Mutating a minibinder against a TNase-like protein

The target is a TNase-like domain-containing protein from Bacillaceae, possibly one domain of it.

Target sequence: MNGRIILAAVILTGCQSGEEEKRSYEPPFELNTYEERMEQEEVRTAVVTHIVDGDTFDAVIEGSGEERIRPYMIDAPEICHAHDPPSCKPESWGDEASRFAEETLLGETVYLEPDETPVDPYGRTLAYVYLEDGTMYQELLLALGFAEMNVYPPDDRYERELNEVEQKAKELKIGMWE

Starting binder: KTLAELFADAEDKTRMYSNAIMKVANNGGLSDERKLAAISAMQRHLGEPLDDTEEMVREVIAAQ

Folding the sequences together gives this model.
């Protein structure tokens, strides 16, 4: 009798401890999925190994090495790095976007689709970033109000889709649009 | 950022990387070569000092 009650409570407590892990991305509305795009020949798989901020991370690409990745078409709020001068002032929502990236991406397999410009002038790999469930990372950031549109033609393959997501986040006052 | 906050960040970094390393190690969809490459990269990032940690600690010690 006593053992059954105690064991049930212990099991529930253990489950609560596990819930501190990656459960931060629940989009506030339905997003597109891109499974067909993820299967294209030019798409590379990678494992995320470091988060710089909400819109910049490092990943080890299959058959290659670690590269710095910058998702196309979005701009996340800037954060102050510890080495920055004390006069640095972080943008609102920058820490939230960065924490979301850490919880969502670190240690995960992602799929990297190039557009017209595969590398920027700073040597970063540009990509549309897909999670294993078919979701585009840019759509997640926009839907949660952790990024805004930042388009540099001709690298604009999904401009219409991403604009629709951002507009809906603005209408619902989500994240930085509150 | 205070020294205490910097150490709290280091603890959080350690926990996040430990969880990520275990996730990669247990990922049956990755070859051993890919696991090694990803884990080695994460271990390098985990082993690097947080920005200015070493200098900030040195400054606090010197002020004593």

All structures and binding outcomes here are computed, not measured.

The first candidate is K23E. In the binder's first helix, K23 forms a salt bridge with target E108. Predicted binding is much weaker. The binder docks differently, with E23 against target T49 and E66. Reversing the charge probably costs the bridge and adds repulsion from this acidic surface.

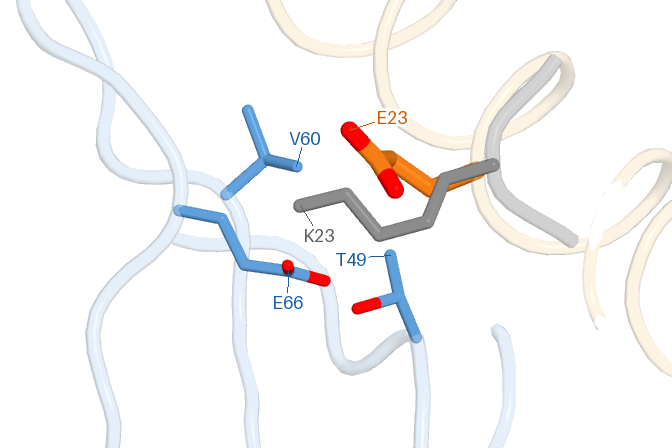
K23E with target T49, V60 and E66, the old binder overlaid on the new pose, showing the old side chain gray, the new one orange and target residues blue. Each close-up shows one of several predicted models, with close polar atoms joined by dashes; the text counts only contacts that most of the models share.

M22Q changes a first-helix residue with no steady target contact. It scores level with the starting design, which remains the reference. Q22 makes no lasting contact either, although the pose shifts, bringing binder D12 and M16 to target R99 and taking binder D51 off target A82.

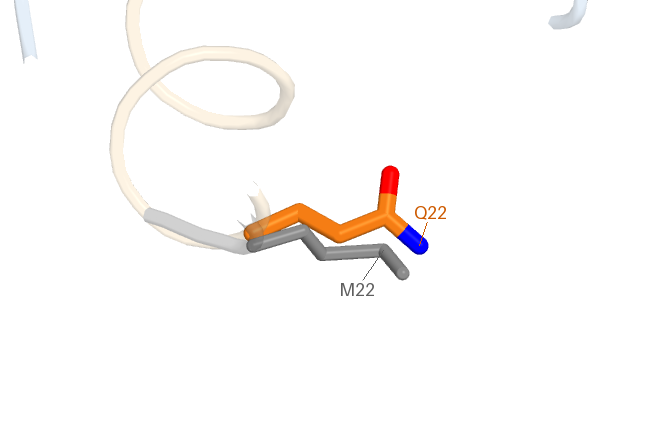
M22Q, with the old binder overlaid on the new pose and no target residue near enough to draw.

M42N/D51Y alters the second helix, where M42 rests on target T49 and D51 hydrogen-bonds to the backbone of target A82. The pair ranks far lower. No reliable pose emerges, so neither the new contacts nor the responsible mutation can be identified.

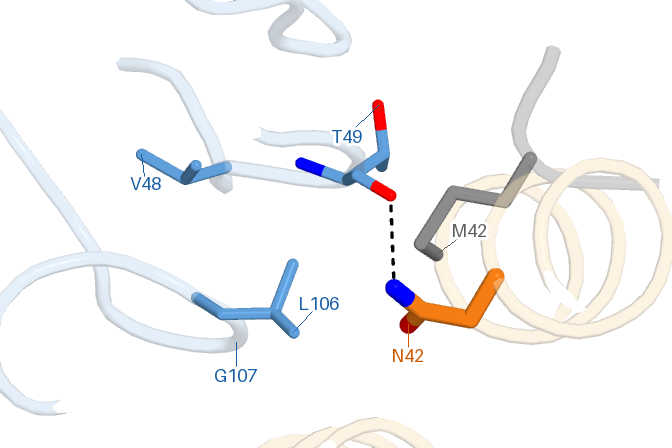
M42N with target V48, T49, L106 and G107.

K23D/D52H replaces the partner of target E108 and a second-helix aspartate that grazes target A82. This is expected to hurt. In a different pose, D23 lies against target V60 and near the like charge of E66, while H52 has no steady contact. The resemblance to K23E suggests that an acid is poorly suited to position 23.

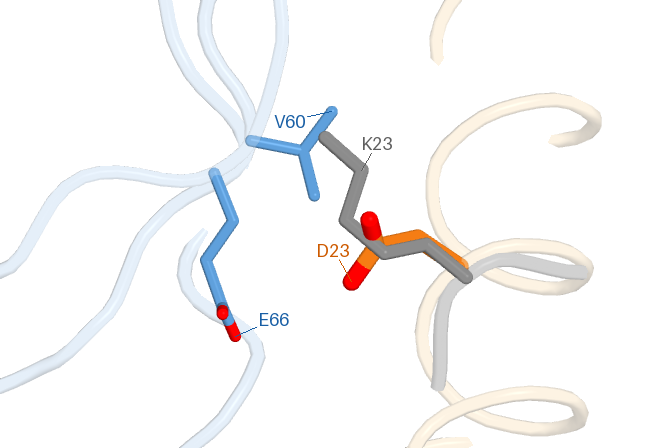
K23D with target V60 and E66, the old binder overlaid on the new pose.

M22Q/M42L/R58E combines two positions lacking steady contacts with the methionine on target T49. It scores above the starting design and becomes the reference. L42 touches both T49 and L106 of the target, and salt bridges appear from binder D12 to target R99 and binder R44 to target E66. Q22 and E58 remain out of contact. Leucine's hydrophobic fit is a plausible cause, though it is not tested alone.

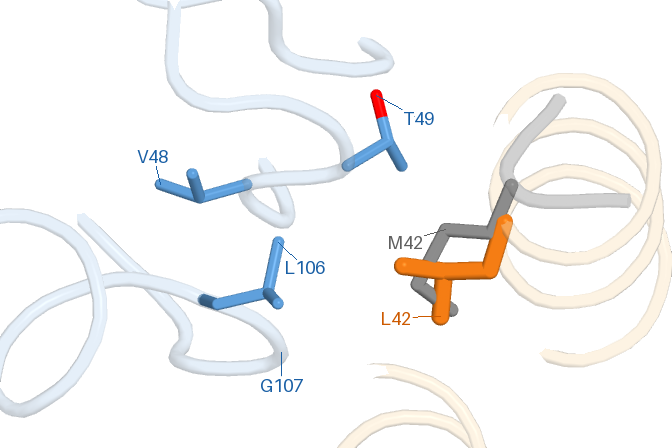
M42L with target V48, T49, L106 and G107.

N27D/L42I changes that leucine and a loop asparagine that brushes target T109. The candidate falls far below the reference. The pose shifts: I42 moves to target V47 and G107, D27 hydrogen-bonds to target H50, and binder R34 loses its hydrogen bond to target T45. Either isoleucine's branching near the backbone or the added negative charge could be responsible.

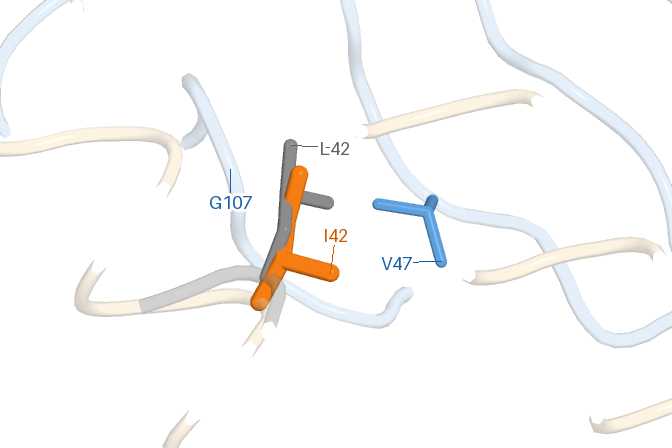
L42I with target V47 and G107, the old binder overlaid on the new pose.

Next is H45T. From the second helix, H45 lies against target T49, H50 and E66 and hydrogen-bonds to E66. The mutation is expected to hurt badly. T45 keeps only the contact with H50, probably because threonine is too short to cover the same surface or reach the glutamate.

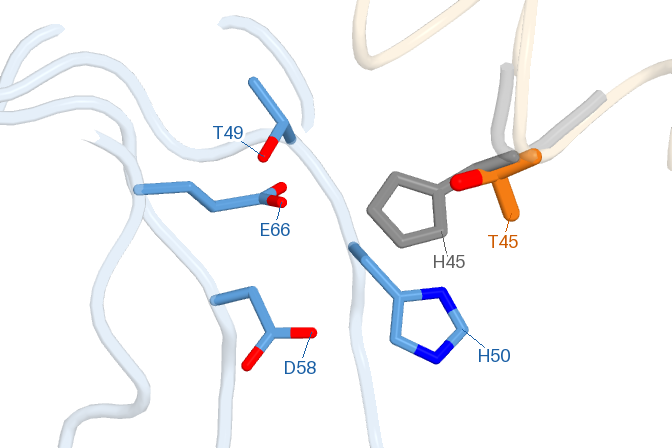
H45T with target T49, H50, D58 and E66.

R34F/L36R also falls in the second helix. R34 hydrogen-bonds to target T45 and pairs with target E62, while L36 has no steady contact. Predicted binding is stronger, and both mutations join the reference. F34 spreads over target T45, A46, V47, V60, I61 and E62, binder L30 eases off V47, and R36 stays clear of the target. Covering this largely hydrophobic strand surface with a ring likely outweighs the lost polar bonds, though a contribution from R36 cannot be excluded.

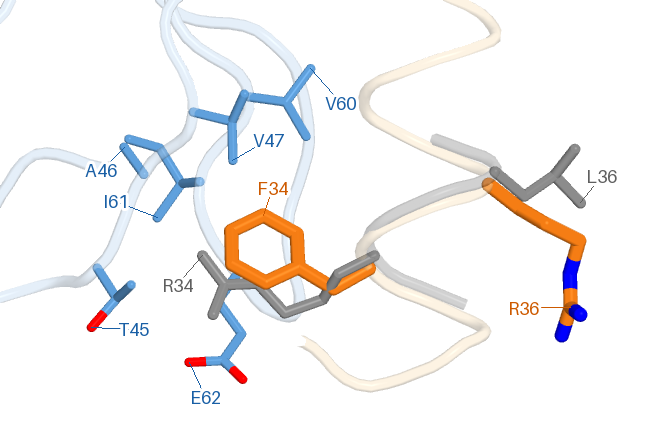
R34F/L36R with target T45, A46, V47, V60, I61 and E62.

D9E/Q43E changes one residue in each helix, neither in steady contact with the target. The ranking is essentially unchanged and the reference stays. Neither glutamate finds a partner, which may explain the tolerance.

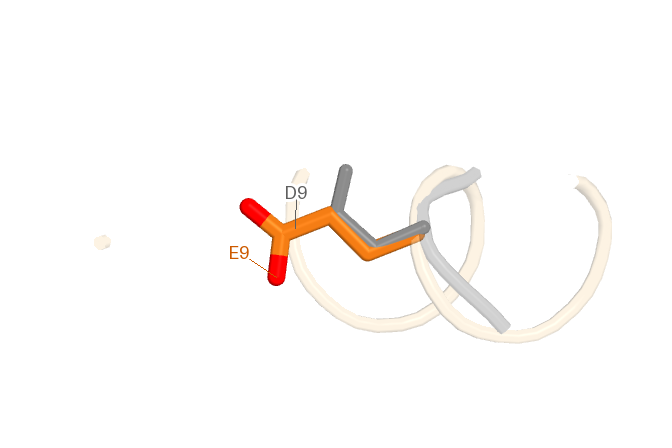
D9E, with no target residue near enough to draw.

L30M replaces a loop leucine that only skims target V47 and T109. It ranks far lower, and its pose cannot be predicted reliably. Such light contacts do not explain the drop; perhaps leucine helps hold the loop between the helices in shape.

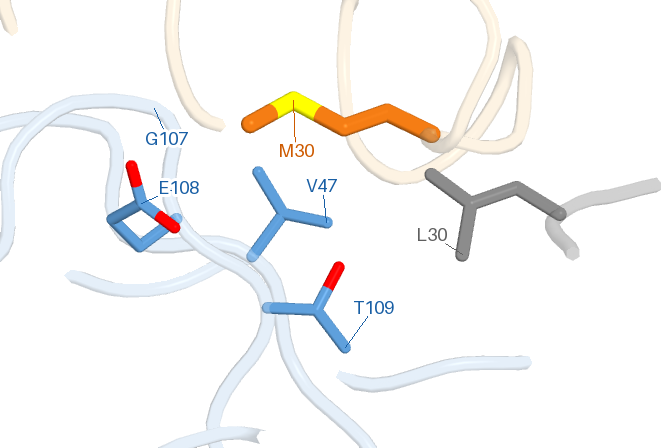
L30M with target V47, G107, E108 and T109, the variant overlaid on the earlier design's pose.

R15F/L30M/L42P changes the same loop leucine, a first-helix arginine near the like charge of target R99, and the leucine on target T49 and L106. Predicted binding is far weaker. In a shifted pose, F15 meets target E20, M30 meets V47 and P42 keeps only T49, which binder H45 no longer touches. Proline tends to disrupt helices, but L30M alone already causes a large drop, so the blame cannot be apportioned.

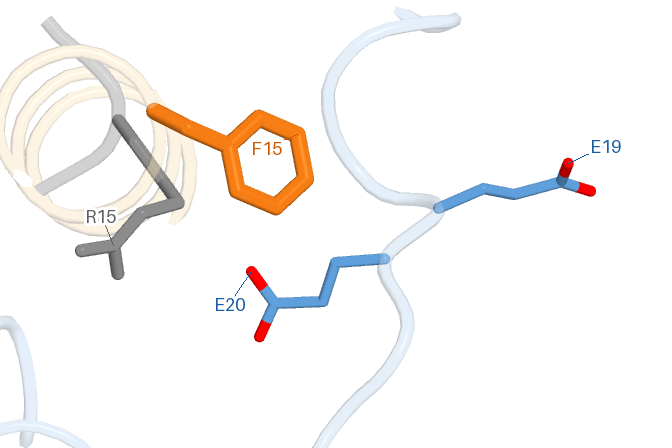
R15F with target E19 and E20, the old binder overlaid on the new pose.

A4K/D12E affects the first helix, where A4 has no steady contact and D12 pairs with target R99. It scores about the same as the reference and is not kept. K4 gains no partner and E12 preserves the salt bridge, so either acid appears to serve.

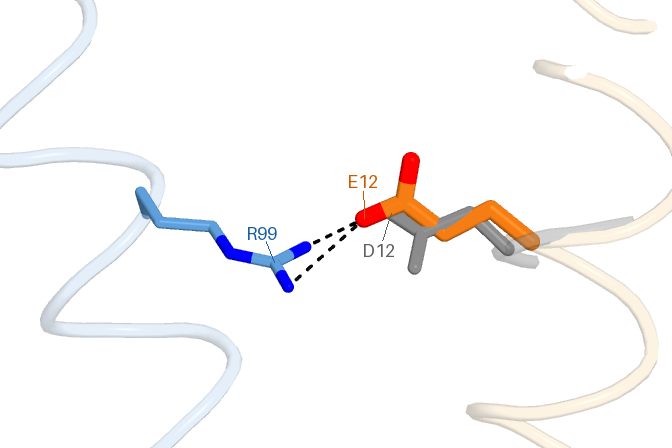
D12E with target R99.

L42S/H45Q replaces two residues that share target T49, with L42 also reaching L106 and H45 reaching H50 and E66. The pair ranks lower. S42 scarcely reaches T49, and Q45 hydrogen-bonds to H50 but loses T49 and E66. Binder Y17 and L30 gain contacts, while binder N27 loses a hydrogen bond to target T109. The gains apparently cannot offset the thinner packing around T49.

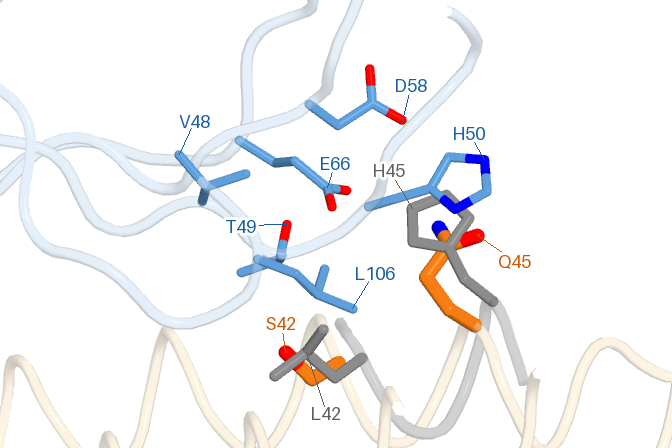
L42S/H45Q with target V48, T49, H50, D58, E66 and L106.

L42F changes only the leucine against target T49 and L106. It scores below the reference. F42 keeps both contacts and adds target V47, V48 and G107, so touching more residues is not enough. The rigid ring may be too bulky for the helix to settle well here.

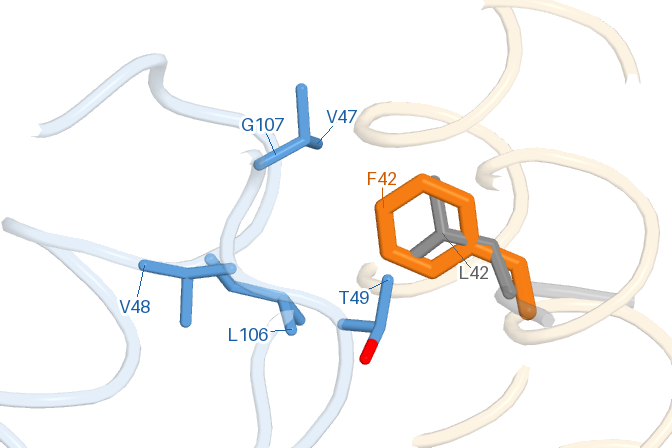
L42F with target V47, V48, T49, L106 and G107.

P49Y replaces a second-helix proline with no steady target contact. It is expected to help and is carried into the reference. Y49 makes no steady contact either, but binder K13 now pairs with target E102, binder M16 rests on target R99, and binder R15 no longer sits near R99. The effect looks indirect, perhaps because removing proline changes the helix and how the binder seats.

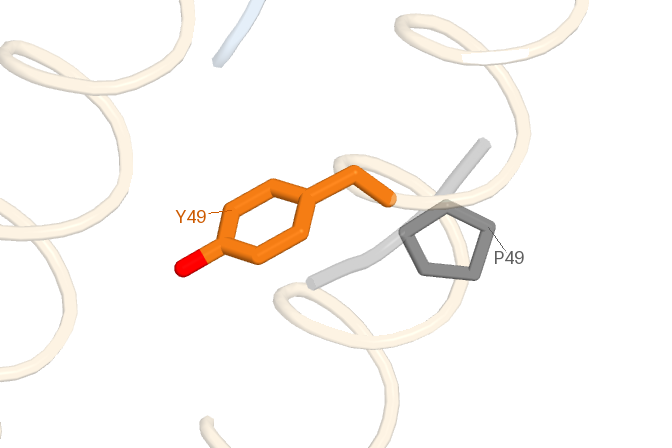
P49Y, with the old binder overlaid on the new pose and no target residue near enough to draw.

D12L/A20K/L42V changes the partner of target R99, a first-helix alanine on target L106, and the leucine on T49 and L106. Predicted binding is weaker. L12 loses the salt bridge and V42 keeps only T49, while K20 retains L106 and hydrogen-bonds to its backbone. Binder M16 leaves target R99, and binder Y17 loses its hydrogen bond to target H50. These losses probably outweigh the new bond, but no single mutation can be blamed.

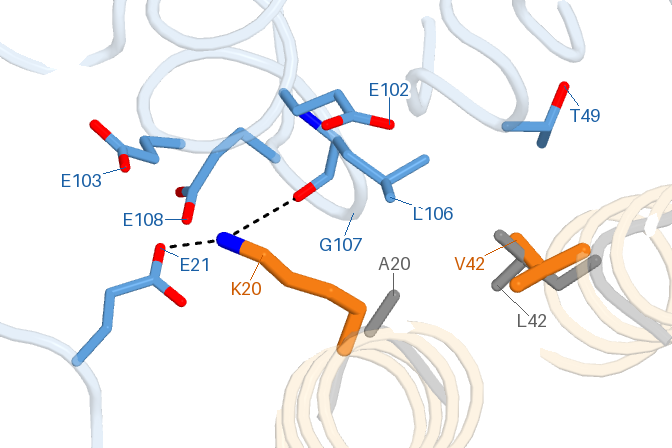
A20K/L42V with target E21, T49, E102, E103, L106, G107 and E108.

The best design overall is the P49Y candidate, carrying M22Q/R34F/L36R/M42L/P49Y/R58E. It ranks far higher than the start, and its interface is predicted with confidence.

Final binder: KTLAELFADAEDKTRMYSNAIQKVANNGGLSDEFKRAAISALQRHLGEYLDDTEEMVEEVIAAQ

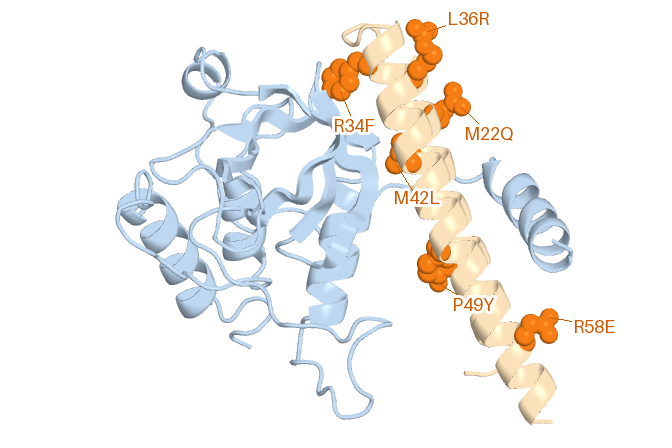
The final complex, with the target pale blue, the binder pale orange and side chains that differ from the start as orange spheres.

The predictions favor a binder that covers the target's strand surface with well-fitted side chains: an aromatic ring at binder position 34 over target V47, V60 and I61, leucine at 42 against T49 and L106, and histidine at 45 across T49, H50 and E66. Around these, they favor complementary charges, with lysine at binder position 23 for target E108 and either acid at 12 for R99. The final model also pairs binder K13 with target E102 and binder R44 with target E66, and bonds binder Y17 to target H50, though these positions are never mutated.

Away from the main contacts, the predictions prefer leucine to methionine at binder position 30 and tyrosine to proline at 49. They disfavor acids at 23, threonine at 45 and phenylalanine at 42. Isoleucine, valine, serine, asparagine and proline at 42 also appear only in lower-ranking candidates, though always alongside other mutations.